# Tuning an antibody against S-adenosylmethionine decarboxylase proenzyme

The starting design is an antibody Fv, with heavy (HC) and light (LC) variable domains, that sits on its target mainly through its HC loops. The target is S-adenosylmethionine decarboxylase proenzyme from an Actinomycetes bacterium. Every complex here is a computer model, and every binding outcome is a prediction rather than a measurement.

Target sequence: MSPLAMPRLGRHVVADVDSCTHELLDDAAGLELLLREAARVAGATLLSAHHHRFEPFGASAMCVLSESHISIHTWPELGAATLDAYTCGDHADPRRAIDHVLRVLEPGGVRLVELARGGDSLESRPIPWPSSARA

Starting design: VH: EVQLVESGGGLVKPGGSLKLSCAASGFSFSTRFMSWVRQTPEKRLEWVAMITSSGDKTYYPDSVKGRFTISRDNAKNTLYLQMSSLRSEDTAMYYCARLGGYLSLDYWGQGTLVTVSA VL: DIQMTQSPASQSASLGESVTITCLASQTIDDRLAWYQQKPGKSPQLLIYAASNLADGVPSRFSGSGSGTKFSFKISSLQAEDFVSYYCQQSKKLPFTFGGGTKLEIK

Modelled complex:
């Protein structure tokens, strides 16, 4: 076997959502506030947060964390968004960040994947939603 | 536990002004849209105002536009409703409410009574 | 504005019976309809959102259905505490509007 296996460096949760409310997805400043709270809920250390408001609709927001990030990109006209949370180490839980955002947005459809980052291969595991929060 | 506690209601004469407050706790206030809703003496419910999470945008029905102002202070977890040019038809119980993801009103306060009478 | 016509305005029923309350929207609101319960002297409480989803902690005897313009709210096996008032509300378009309410009374 390979003696030079790469260690895992972090956990990355990726979500695609649909059937979200237009007004929530178009609130760029509010999405930044939401990601700031998601970082706190995940136990991550927030370094900076940003948003950009697009015309005529849509937003991007991002939190830079000590060794990681959380981001969201929205298409209010489609009710759709893409979001991801990546954290290194054992302290922060990126799934808690994503769950927090989803609890506020309450999307009609959610697809979740967790990626093990680093290592010898890019391993992925689909995650059911809702887990125990909603039937 | 989500709690919303309104205050500032009372008796006021037509043409007068009043400012309502709503203290929020038990949730991350700054991540939620908020609303005021009133219930008339005839028990009809009327939406009065909505504000975005950051406070960037506010929304009103024609019946109160230009007379009422919704605002928030996210550092204090407090929602406000400034009412002016009050009329007898503004007499109602005023509720503070939190919006869910479908813009339903998922938590309501207990209300504060506003009576507009000569 | 979207007008919400709620019927009936009042309804009598006995314990253990089922009742259905209807809301009609003057134009399509897709699934953007909520149902609230209001006990005397209390504020309204959310029961159902997005036409058919039960809010947390709401008993399964409550249900909602419909989309577009016609919506139904049903209580199966009425309990004593259910004889209170109910309202529908659309959240598709501003201004958000409520139905006129239904008062449910015990026979």
């Amino acid at each position: 076997m390979s003696p030079l296996a790469m260690p895992r460096l972090g956990r990355h949760v990726v979500a695609d959502v649909d059937s979200c409310t237009h007004e929530l997805l178009d609130d760029a400043a509010g999405l930044e506030l939401l990601l700031r709270e998601a970082a706190r809920v995940a136990g991550a250390t927030l370094l900076s947060a940003h948003h950009h408001r697009f015309e005529p609709f849509g937003a991007s927001a991002m939190c830079v964390l000590s060794e990681s990030h959380i981001s969201i990109h929205t298409w209010p006209e489609l009710g759709a968004a893409t979001l991801d949370a990546y954290t290194c180490g054992d302290h922060a839980d990126p799934r808690r960040a994503i769950d927090h955002v989803l609890r506020v947005l309450e999307p009609g459809g959610v697809r979740l994947v967790e990626l093990a980052r680093g290592g010898d291969s890019l391993e992925s595991r689909p995650i059911p939603w809702p887990s125990s929060a909603r039937a | 536990e989500v709690q919303l506690v309104e205050s500032g209601g009372g008796l006021v004469k037509p043409g007068g002004s009043l400012k309502l407050s709503c203290a929020a706790s038990g949730f991350s206030f700054s991540t939620r849209f908020m609303s005021w809703v009133r219930q008339t003496p005839e028990k009809r419910l009327e939406w009065v105002a909505m504000i975005t999470s950051s406070g960037d945008k506010t929304y009103y029905p024609d019946s109160v536009k230009g007379r009422f102002t919704i605002s928030r202070d996210n550092a204090k977890n407090t929602l406000y409703l400034q009412m002016s040019s009050l009329r007898s038809e503004d007499t109602a119980m005023y509720y503070c409410a939190r919006l869910g993801g479908y813009l339903s009103l998922d938590y309501w306060g207990q209300g504060t009574l506003v009576t507009v009478s000569a | 504005d979207i007008q919400m016509t709620q019927s009936p305005a009042s309804q009598s029923a006995s314990l253990g019976e089922s009742v259905t309350i209807t809301c009609l929207a003057s134009q399509t609101i897709d699934d953007r309809l909520a149902w609230y319960q209001q006990k005397p002297g209390k504020s309204p409480q959310l029961l159902i959102y997005a036409a058919s989803n039960l809010a947390d902690g709401v008993p399964s005897r409550f249900s909602g259905s419909g989309s577009g313009t016609k919506f139904s709210f049903k209580i199966s096996s009425l309990q004593a505490e259910d004889f209170v008032s109910y309202y529908c509300q659309q959240s598709k378009k501003l201004p958000f509007t409520f139905g006129g309410g239904t008062k449910l009374e015990i026979k």

Numbering runs sequentially along each chain. The first HC loop, CDR-H1, lies against target helices, reaching Glu23, Leu24, Leu34, Glu37 and Val104. CDR-H2 meets target Ala29 and Arg53, while CDR-H3 hydrogen-bonds to the target's loop residues Thr21 and Glu106. LC Arg32 adds another hydrogen bond to Thr21.

## 1. HC position 28

HC Ser28, in CDR-H1, rests against target Glu37. Aspartate in place of Ser28: keep or toss?

Result: Toss; predicted binding worsens sharply. The variant has no reliable pose, probably because the new carboxylate is repelled by that of Glu37.

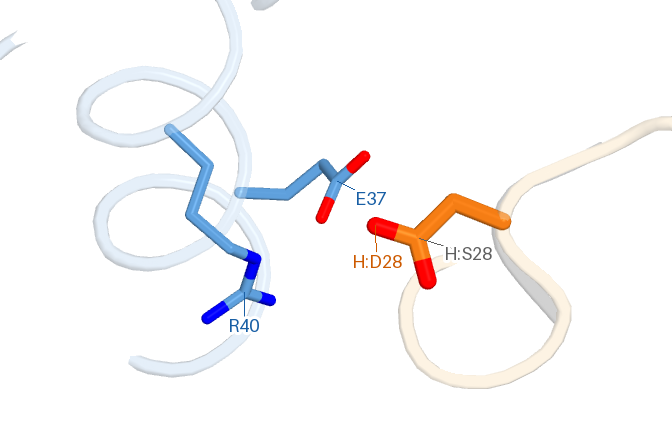
Aspartate in place of HC Ser28, overlaid on the earlier pose near target Glu37 and Arg40, with the old side chain gray, the new one orange and target residues blue. Only one of the repeated predictions is pictured each time, with dashes for its possible hydrogen bonds; some don't hold up in repeat predictions, and the text doesn't count them.

## 2. HC position 33

HC Phe33, in CDR-H1, lies against target Glu23, Leu24 and Asp27. Is it true that leucine in its place would leave binding unaffected?

Result: No, predicted binding drops steeply, and the model cannot place the binder with confidence. Leucine is hydrophobic too, but likely lacks the broad, flat face needed to span these three residues.

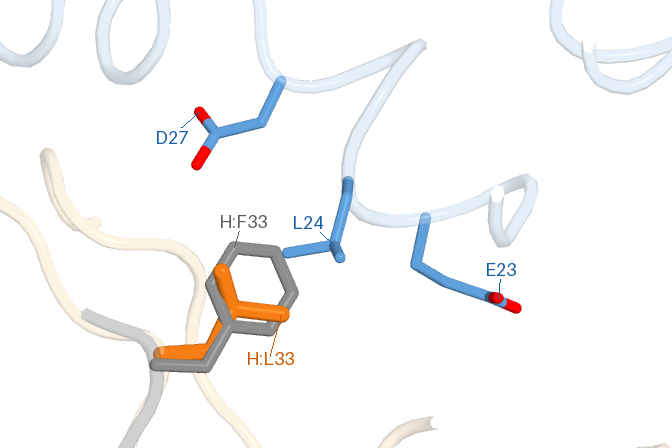
Leucine in place of HC Phe33, with target Glu23, Leu24 and Asp27.

## 3. HC position 54

HC Ser54, in CDR-H2, sits against target Ala29. Is glutamine in its place a replacement we would regret ordering?

Result: Probably; computed binding gets much worse. No dependable pose emerges, which suggests that the close approach to this helix leaves little room for a long side chain.

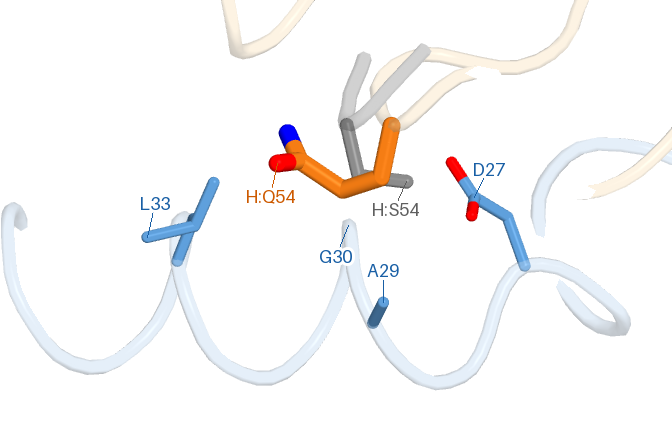
Glutamine in place of HC Ser54, with target Asp27, Ala29, Gly30 and Leu33.

## 4. HC positions 33 and 101, LC position 29

This variant has tryptophan in place of HC Phe33, histidine in place of HC Gly101 and valine in place of LC Ile29. Phe33 covers target Glu23, Leu24 and Asp27, the Gly101 backbone bonds to Thr21 and Glu106, and Ile29 has no lasting contact. Is the variant worth pursuing?

Result: No, it is predicted to bind far worse and has no settled pose. Histidine might disturb the backbone bonds that glycine makes, but this variant cannot separate the three replacements.

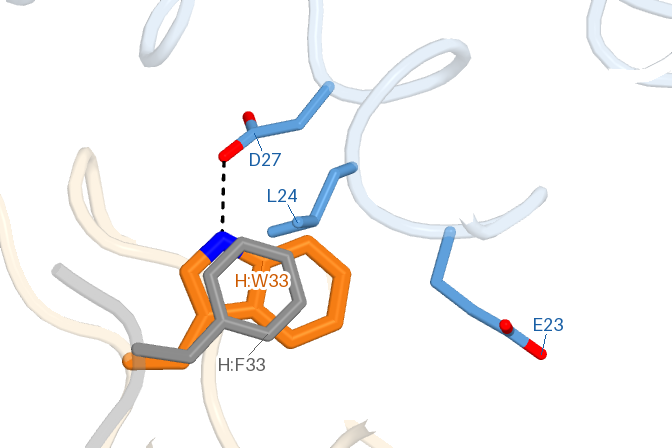
Tryptophan in place of HC Phe33, with target Glu23, Leu24 and Asp27.

## 5. LC position 49

LC Tyr49 is a framework residue with no consistent target contact. What happens to binding with leucine in its place?

Result: Predicted binding gets much weaker, and the pose becomes uncertain. Target contacts do not explain this, though the tyrosine may support the neighboring loops.

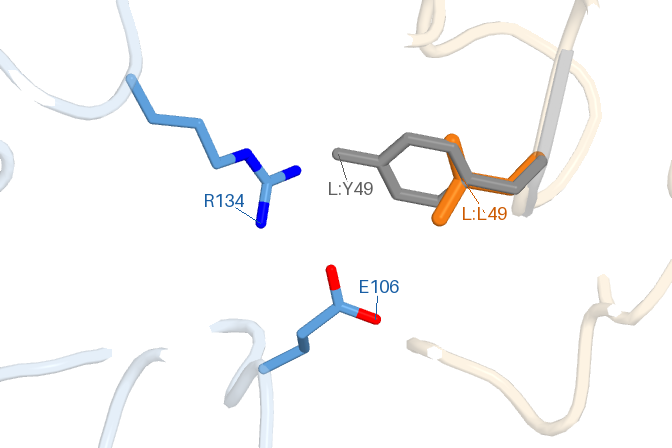
Leucine in place of LC Tyr49, overlaid on the earlier pose near target Glu106 and Arg134.

## 6. HC position 33

The ring of HC Phe33 meets both hydrophobic Leu24 and acidic Glu23 and Asp27 on the target. How would asparagine in its place change engagement?

Result: It greatly weakens modeled engagement, leaving no convincing pose. A short amide can donate hydrogen bonds, but it probably gives up too much packing surface.

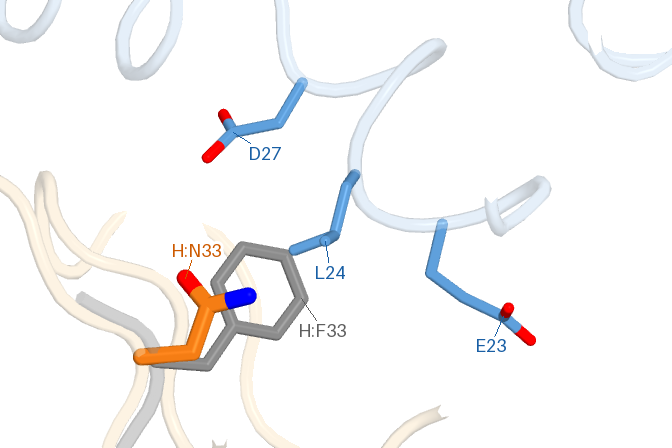
Asparagine in place of HC Phe33, overlaid on the earlier pose with target Glu23, Leu24 and Asp27.

## 7. HC positions 31, 53 and 56

HC Thr31 touches target Leu34 and Glu37, HC Ser53 grazes Asp27, Gly30 and Leu33, and HC Asp56 forms a salt bridge with target Arg53. Isoleucine in place of Thr31, arginine in place of Ser53 and serine in place of Asp56: keep or toss?

Result: Toss; predicted binding is far poorer, with no trustworthy pose. Crowding against the helix and loss of the salt bridge are both plausible causes, and neither is isolated.

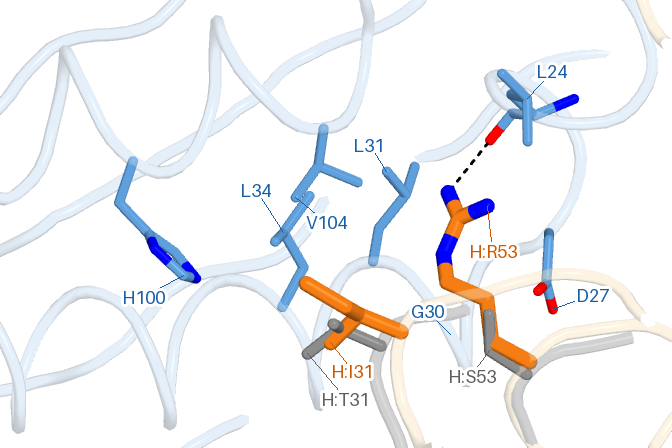
Arginine in place of HC Ser53 and isoleucine in place of HC Thr31, with target residues including Asp27, Gly30, Leu34 and Val104.

## 8. HC position 33

Is it true that glutamine in place of HC Phe33, the residue covering target Glu23, Leu24 and Asp27, would leave binding unaffected?

Result: No, computed binding falls a long way, and the binder finds no firm position. Glutamine reaches farther than asparagine, so the likely requirement is a large ring and not simply length.

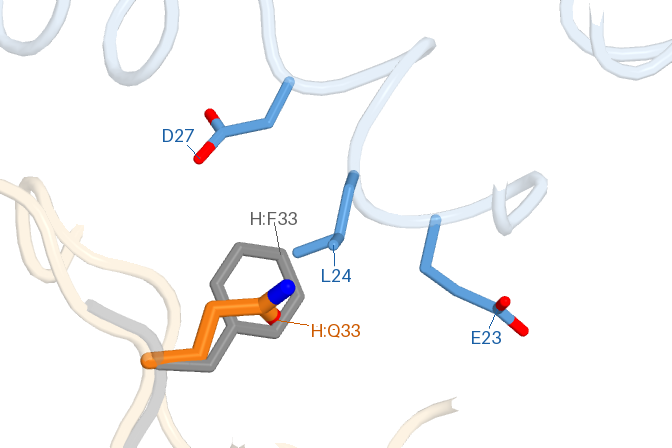
Glutamine in place of HC Phe33, overlaid on the earlier pose with target Glu23, Leu24 and Asp27.

## 9. HC position 32

HC Arg32, in CDR-H1, leans on target Val104. Would we regret ordering glutamate in its place?

Result: Probably; predicted binding is much worse, and no clear pose is found. Glutamate offers less chain to lay against Val104 and brings negative charge near target Glu106, either of which could hurt. The starting design is still the best design so far.

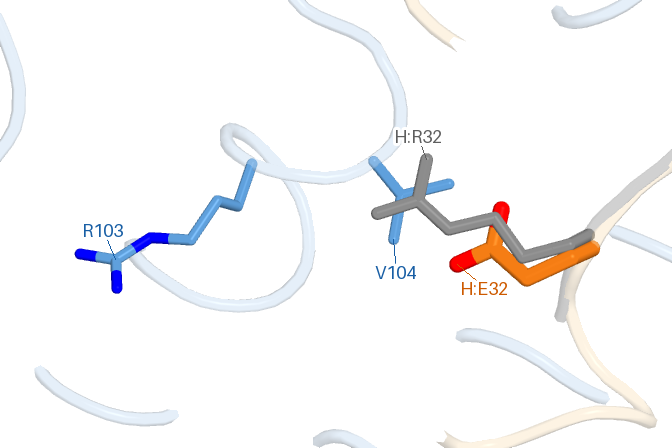
Glutamate in place of HC Arg32, overlaid on the earlier pose with target Arg103 and Val104.

## 10. HC positions 30, 31 and 54

This variant has glycine in place of HC Ser30, valine in place of HC Thr31 and alanine in place of HC Ser54. The old residues respectively brush target Leu33, touch Leu34 and Glu37, and rest on Ala29. Is it worth pursuing?

Result: Yes, it is predicted to bind better, and all three replacements carry forward. Gly30 still skims Leu33, Val31 presses on Leu34, and Ala54 stays on Ala29. The pose shifts, letting HC Ser28 hydrogen-bond to target Glu37 and HC Leu103 meet Glu23. Each replacement removes a hydroxyl without adding bulk, which plausibly suits this nonpolar helix face, but none can be credited alone.

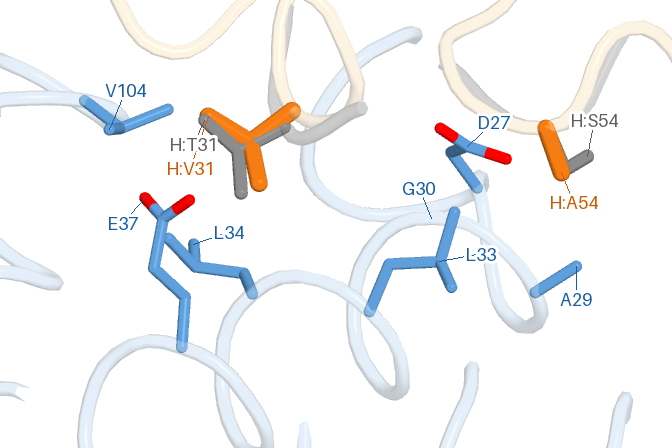
Valine in place of HC Thr31 and alanine in place of HC Ser54, with target residues including Ala29, Leu33, Leu34 and Glu37.

## 11. HC position 31

In the best design so far, HC Val31 sits on target Leu34. What happens to binding with phenylalanine in its place?

Result: Predicted binding gets far weaker. The binder adopts a different pose, with Phe31 against target Ser19, Cys20 and Thr21. The ring is probably too large for the space beside Leu34.

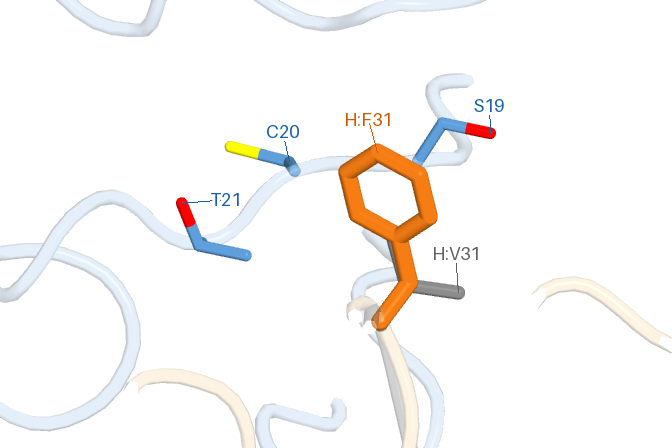
Phenylalanine in place of HC Val31, with the old binder overlaid on the new pose near target Ser19, Cys20 and Thr21.

## 12. HC position 53

HC Ser53, in CDR-H2, only just reaches target Asp27, Gly30 and Leu33. How would phenylalanine in its place change engagement?

Result: It weakens computed engagement severely, and no credible pose remains. Light contact need not mean spare room: target Gly30 has no side chain, so a ring here likely runs into the helix backbone.

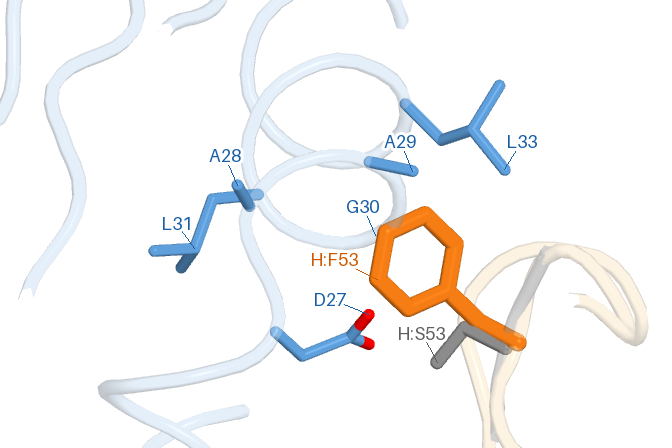
Phenylalanine in place of HC Ser53, overlaid on the earlier pose with target residues including Asp27, Gly30 and Leu33.

## 13. HC position 28

HC Ser28 now hydrogen-bonds to target Glu37. Glycine in place of Ser28: keep or toss?

Result: Either; predicted binding is about the same, so serine stays. Gly28 hardly reaches Glu37, and HC Lys57 comes near the similarly charged target Arg53. The hydrogen bond seems dispensable, which supports charge repulsion as the trouble with aspartate here.

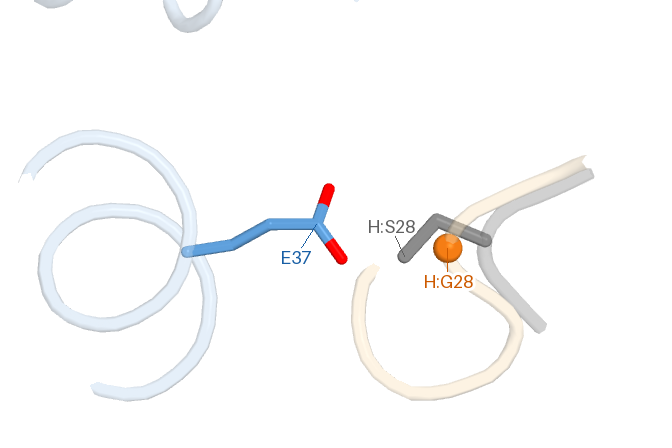
Glycine in place of HC Ser28, with target Glu37.

## 14. HC positions 53, 56 and 100

This variant has proline in place of HC Ser53, serine in place of HC Asp56 and asparagine in place of HC Gly100. Ser53 skims target Asp27, Gly30 and Leu33; Asp56 pairs with Arg53 but lies near acidic Asp27; Gly100, in CDR-H3, brushes Leu24 and Glu106. Is it true that binding would be unaffected?

Result: No, predicted binding drops heavily. Pro53 presses on target Gly30, Ser56 grazes Asp27 and Ala29, Asn100 lightly touches only Glu106, and HC Ser28 packs against Glu37. Losing the salt bridge may outweigh relief from Asp27, though proline or asparagine could also distort its loop.

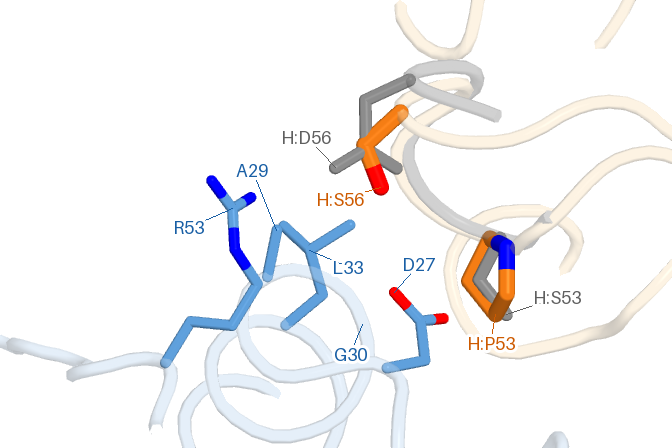
Proline in place of HC Ser53 and serine in place of HC Asp56, with target residues including Asp27, Gly30 and Arg53.

## 15. HC position 33

HC Phe33 still spans target Glu23, Leu24 and Asp27. Would we regret ordering tryptophan in its place, with no other replacement?

Result: No, it improves predicted binding and carries forward. Trp33 keeps all three contacts and adds a hydrogen bond to Asp27, so the indole likely helps by combining a broad ring with an NH donor. HC Val31 gains contact with target Val104, and HC Arg32 forms a salt bridge with Glu106. Meanwhile, HC Gly101 loses its bond to Thr21, and HC Lys57 approaches Arg53. The poor showing of variant 4 therefore probably reflects its other replacements or its different background.

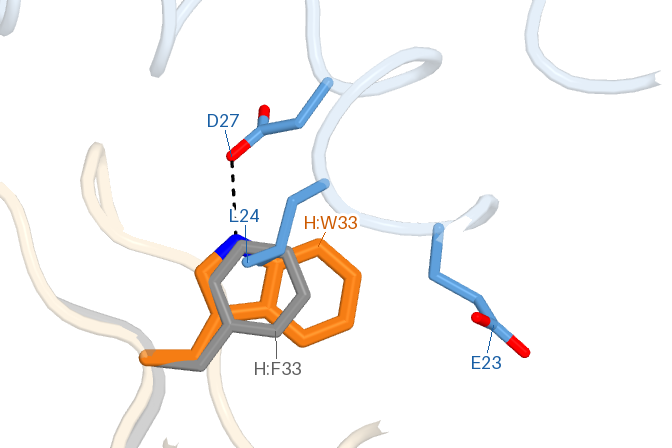
Tryptophan in place of HC Phe33, with target Glu23, Leu24 and Asp27.

## 16. HC position 105

HC Leu105, in CDR-H3, makes no sustained contact with the target. Is a variant with glycine in its place worth pursuing?

Result: Yes, it is predicted to bind better and is kept. Gly105 has no steady contact either, but the HC Gly101 backbone regains its bond to target Thr21, HC Tyr102 trades a backbone bond to Thr21 for packing against it, and HC Ser28 packs against Glu37. The Val31–Val104 contact and Arg32–Glu106 salt bridge disappear. The effect appears indirect, perhaps because glycine lets the loop settle differently.

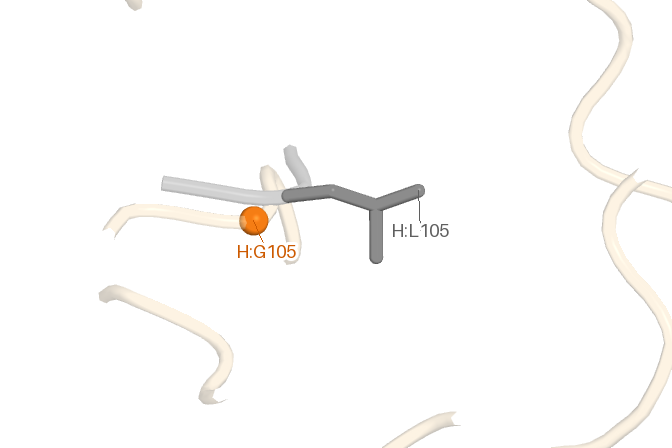
Glycine in place of HC Leu105, with no target residue near enough to draw.

## The resulting design

Variant 16 is the best overall, with a confidently modeled interface and far better predicted binding than the start. It carries HC Gly30, Val31, Trp33, Ala54 and Gly105, and its LC is unchanged.

Final design: VH: EVQLVESGGGLVKPGGSLKLSCAASGFSFGVRWMSWVRQTPEKRLEWVAMITSAGDKTYYPDSVKGRFTISRDNAKNTLYLQMSSLRSEDTAMYYCARLGGYLSGDYWGQGTLVTVSA VL: DIQMTQSPASQSASLGESVTITCLASQTIDDRLAWYQQKPGKSPQLLIYAASNLADGVPSRFSGSGSGTKFSFKISSLQAEDFVSYYCQQSKKLPFTFGGGTKLEIK

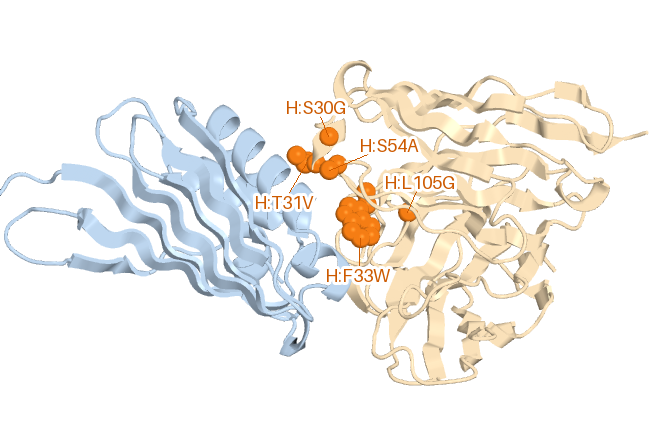
The whole final complex, with the target pale blue, the binder pale orange and side chains that differ from the start shown as orange spheres.

## What this target wants

The predictions favor a large aromatic residue at HC 33, ideally tryptophan, covering target Glu23 and Leu24 while bonding to Asp27. Along the neighboring helix they favor compact side chains: valine at HC 31 against Leu34 and Glu37, serine at HC 53, and alanine at HC 54 against Ala29. The valine and alanine are supported only as a group with HC Gly30.

The favored design also retains HC Arg32 on target Val104 and HC Asp56 paired with Arg53, though the salt bridge is never tested alone. In CDR-H3, the Gly101 backbone bonds to target Thr21 and Glu106, Tyr102 meets Thr21 and the Ser19 backbone, and Leu103 covers Glu23 and Leu24, while glycine at 105 seems to help indirectly. LC Arg32 rests on Thr21 and forms a salt bridge with Glu23.

The predictions argue against acidic residues at HC 28 or 32, smaller nonaromatic residues at HC 33, bulky side chains at HC 31, 53 or 54, and leucine in place of LC Tyr49.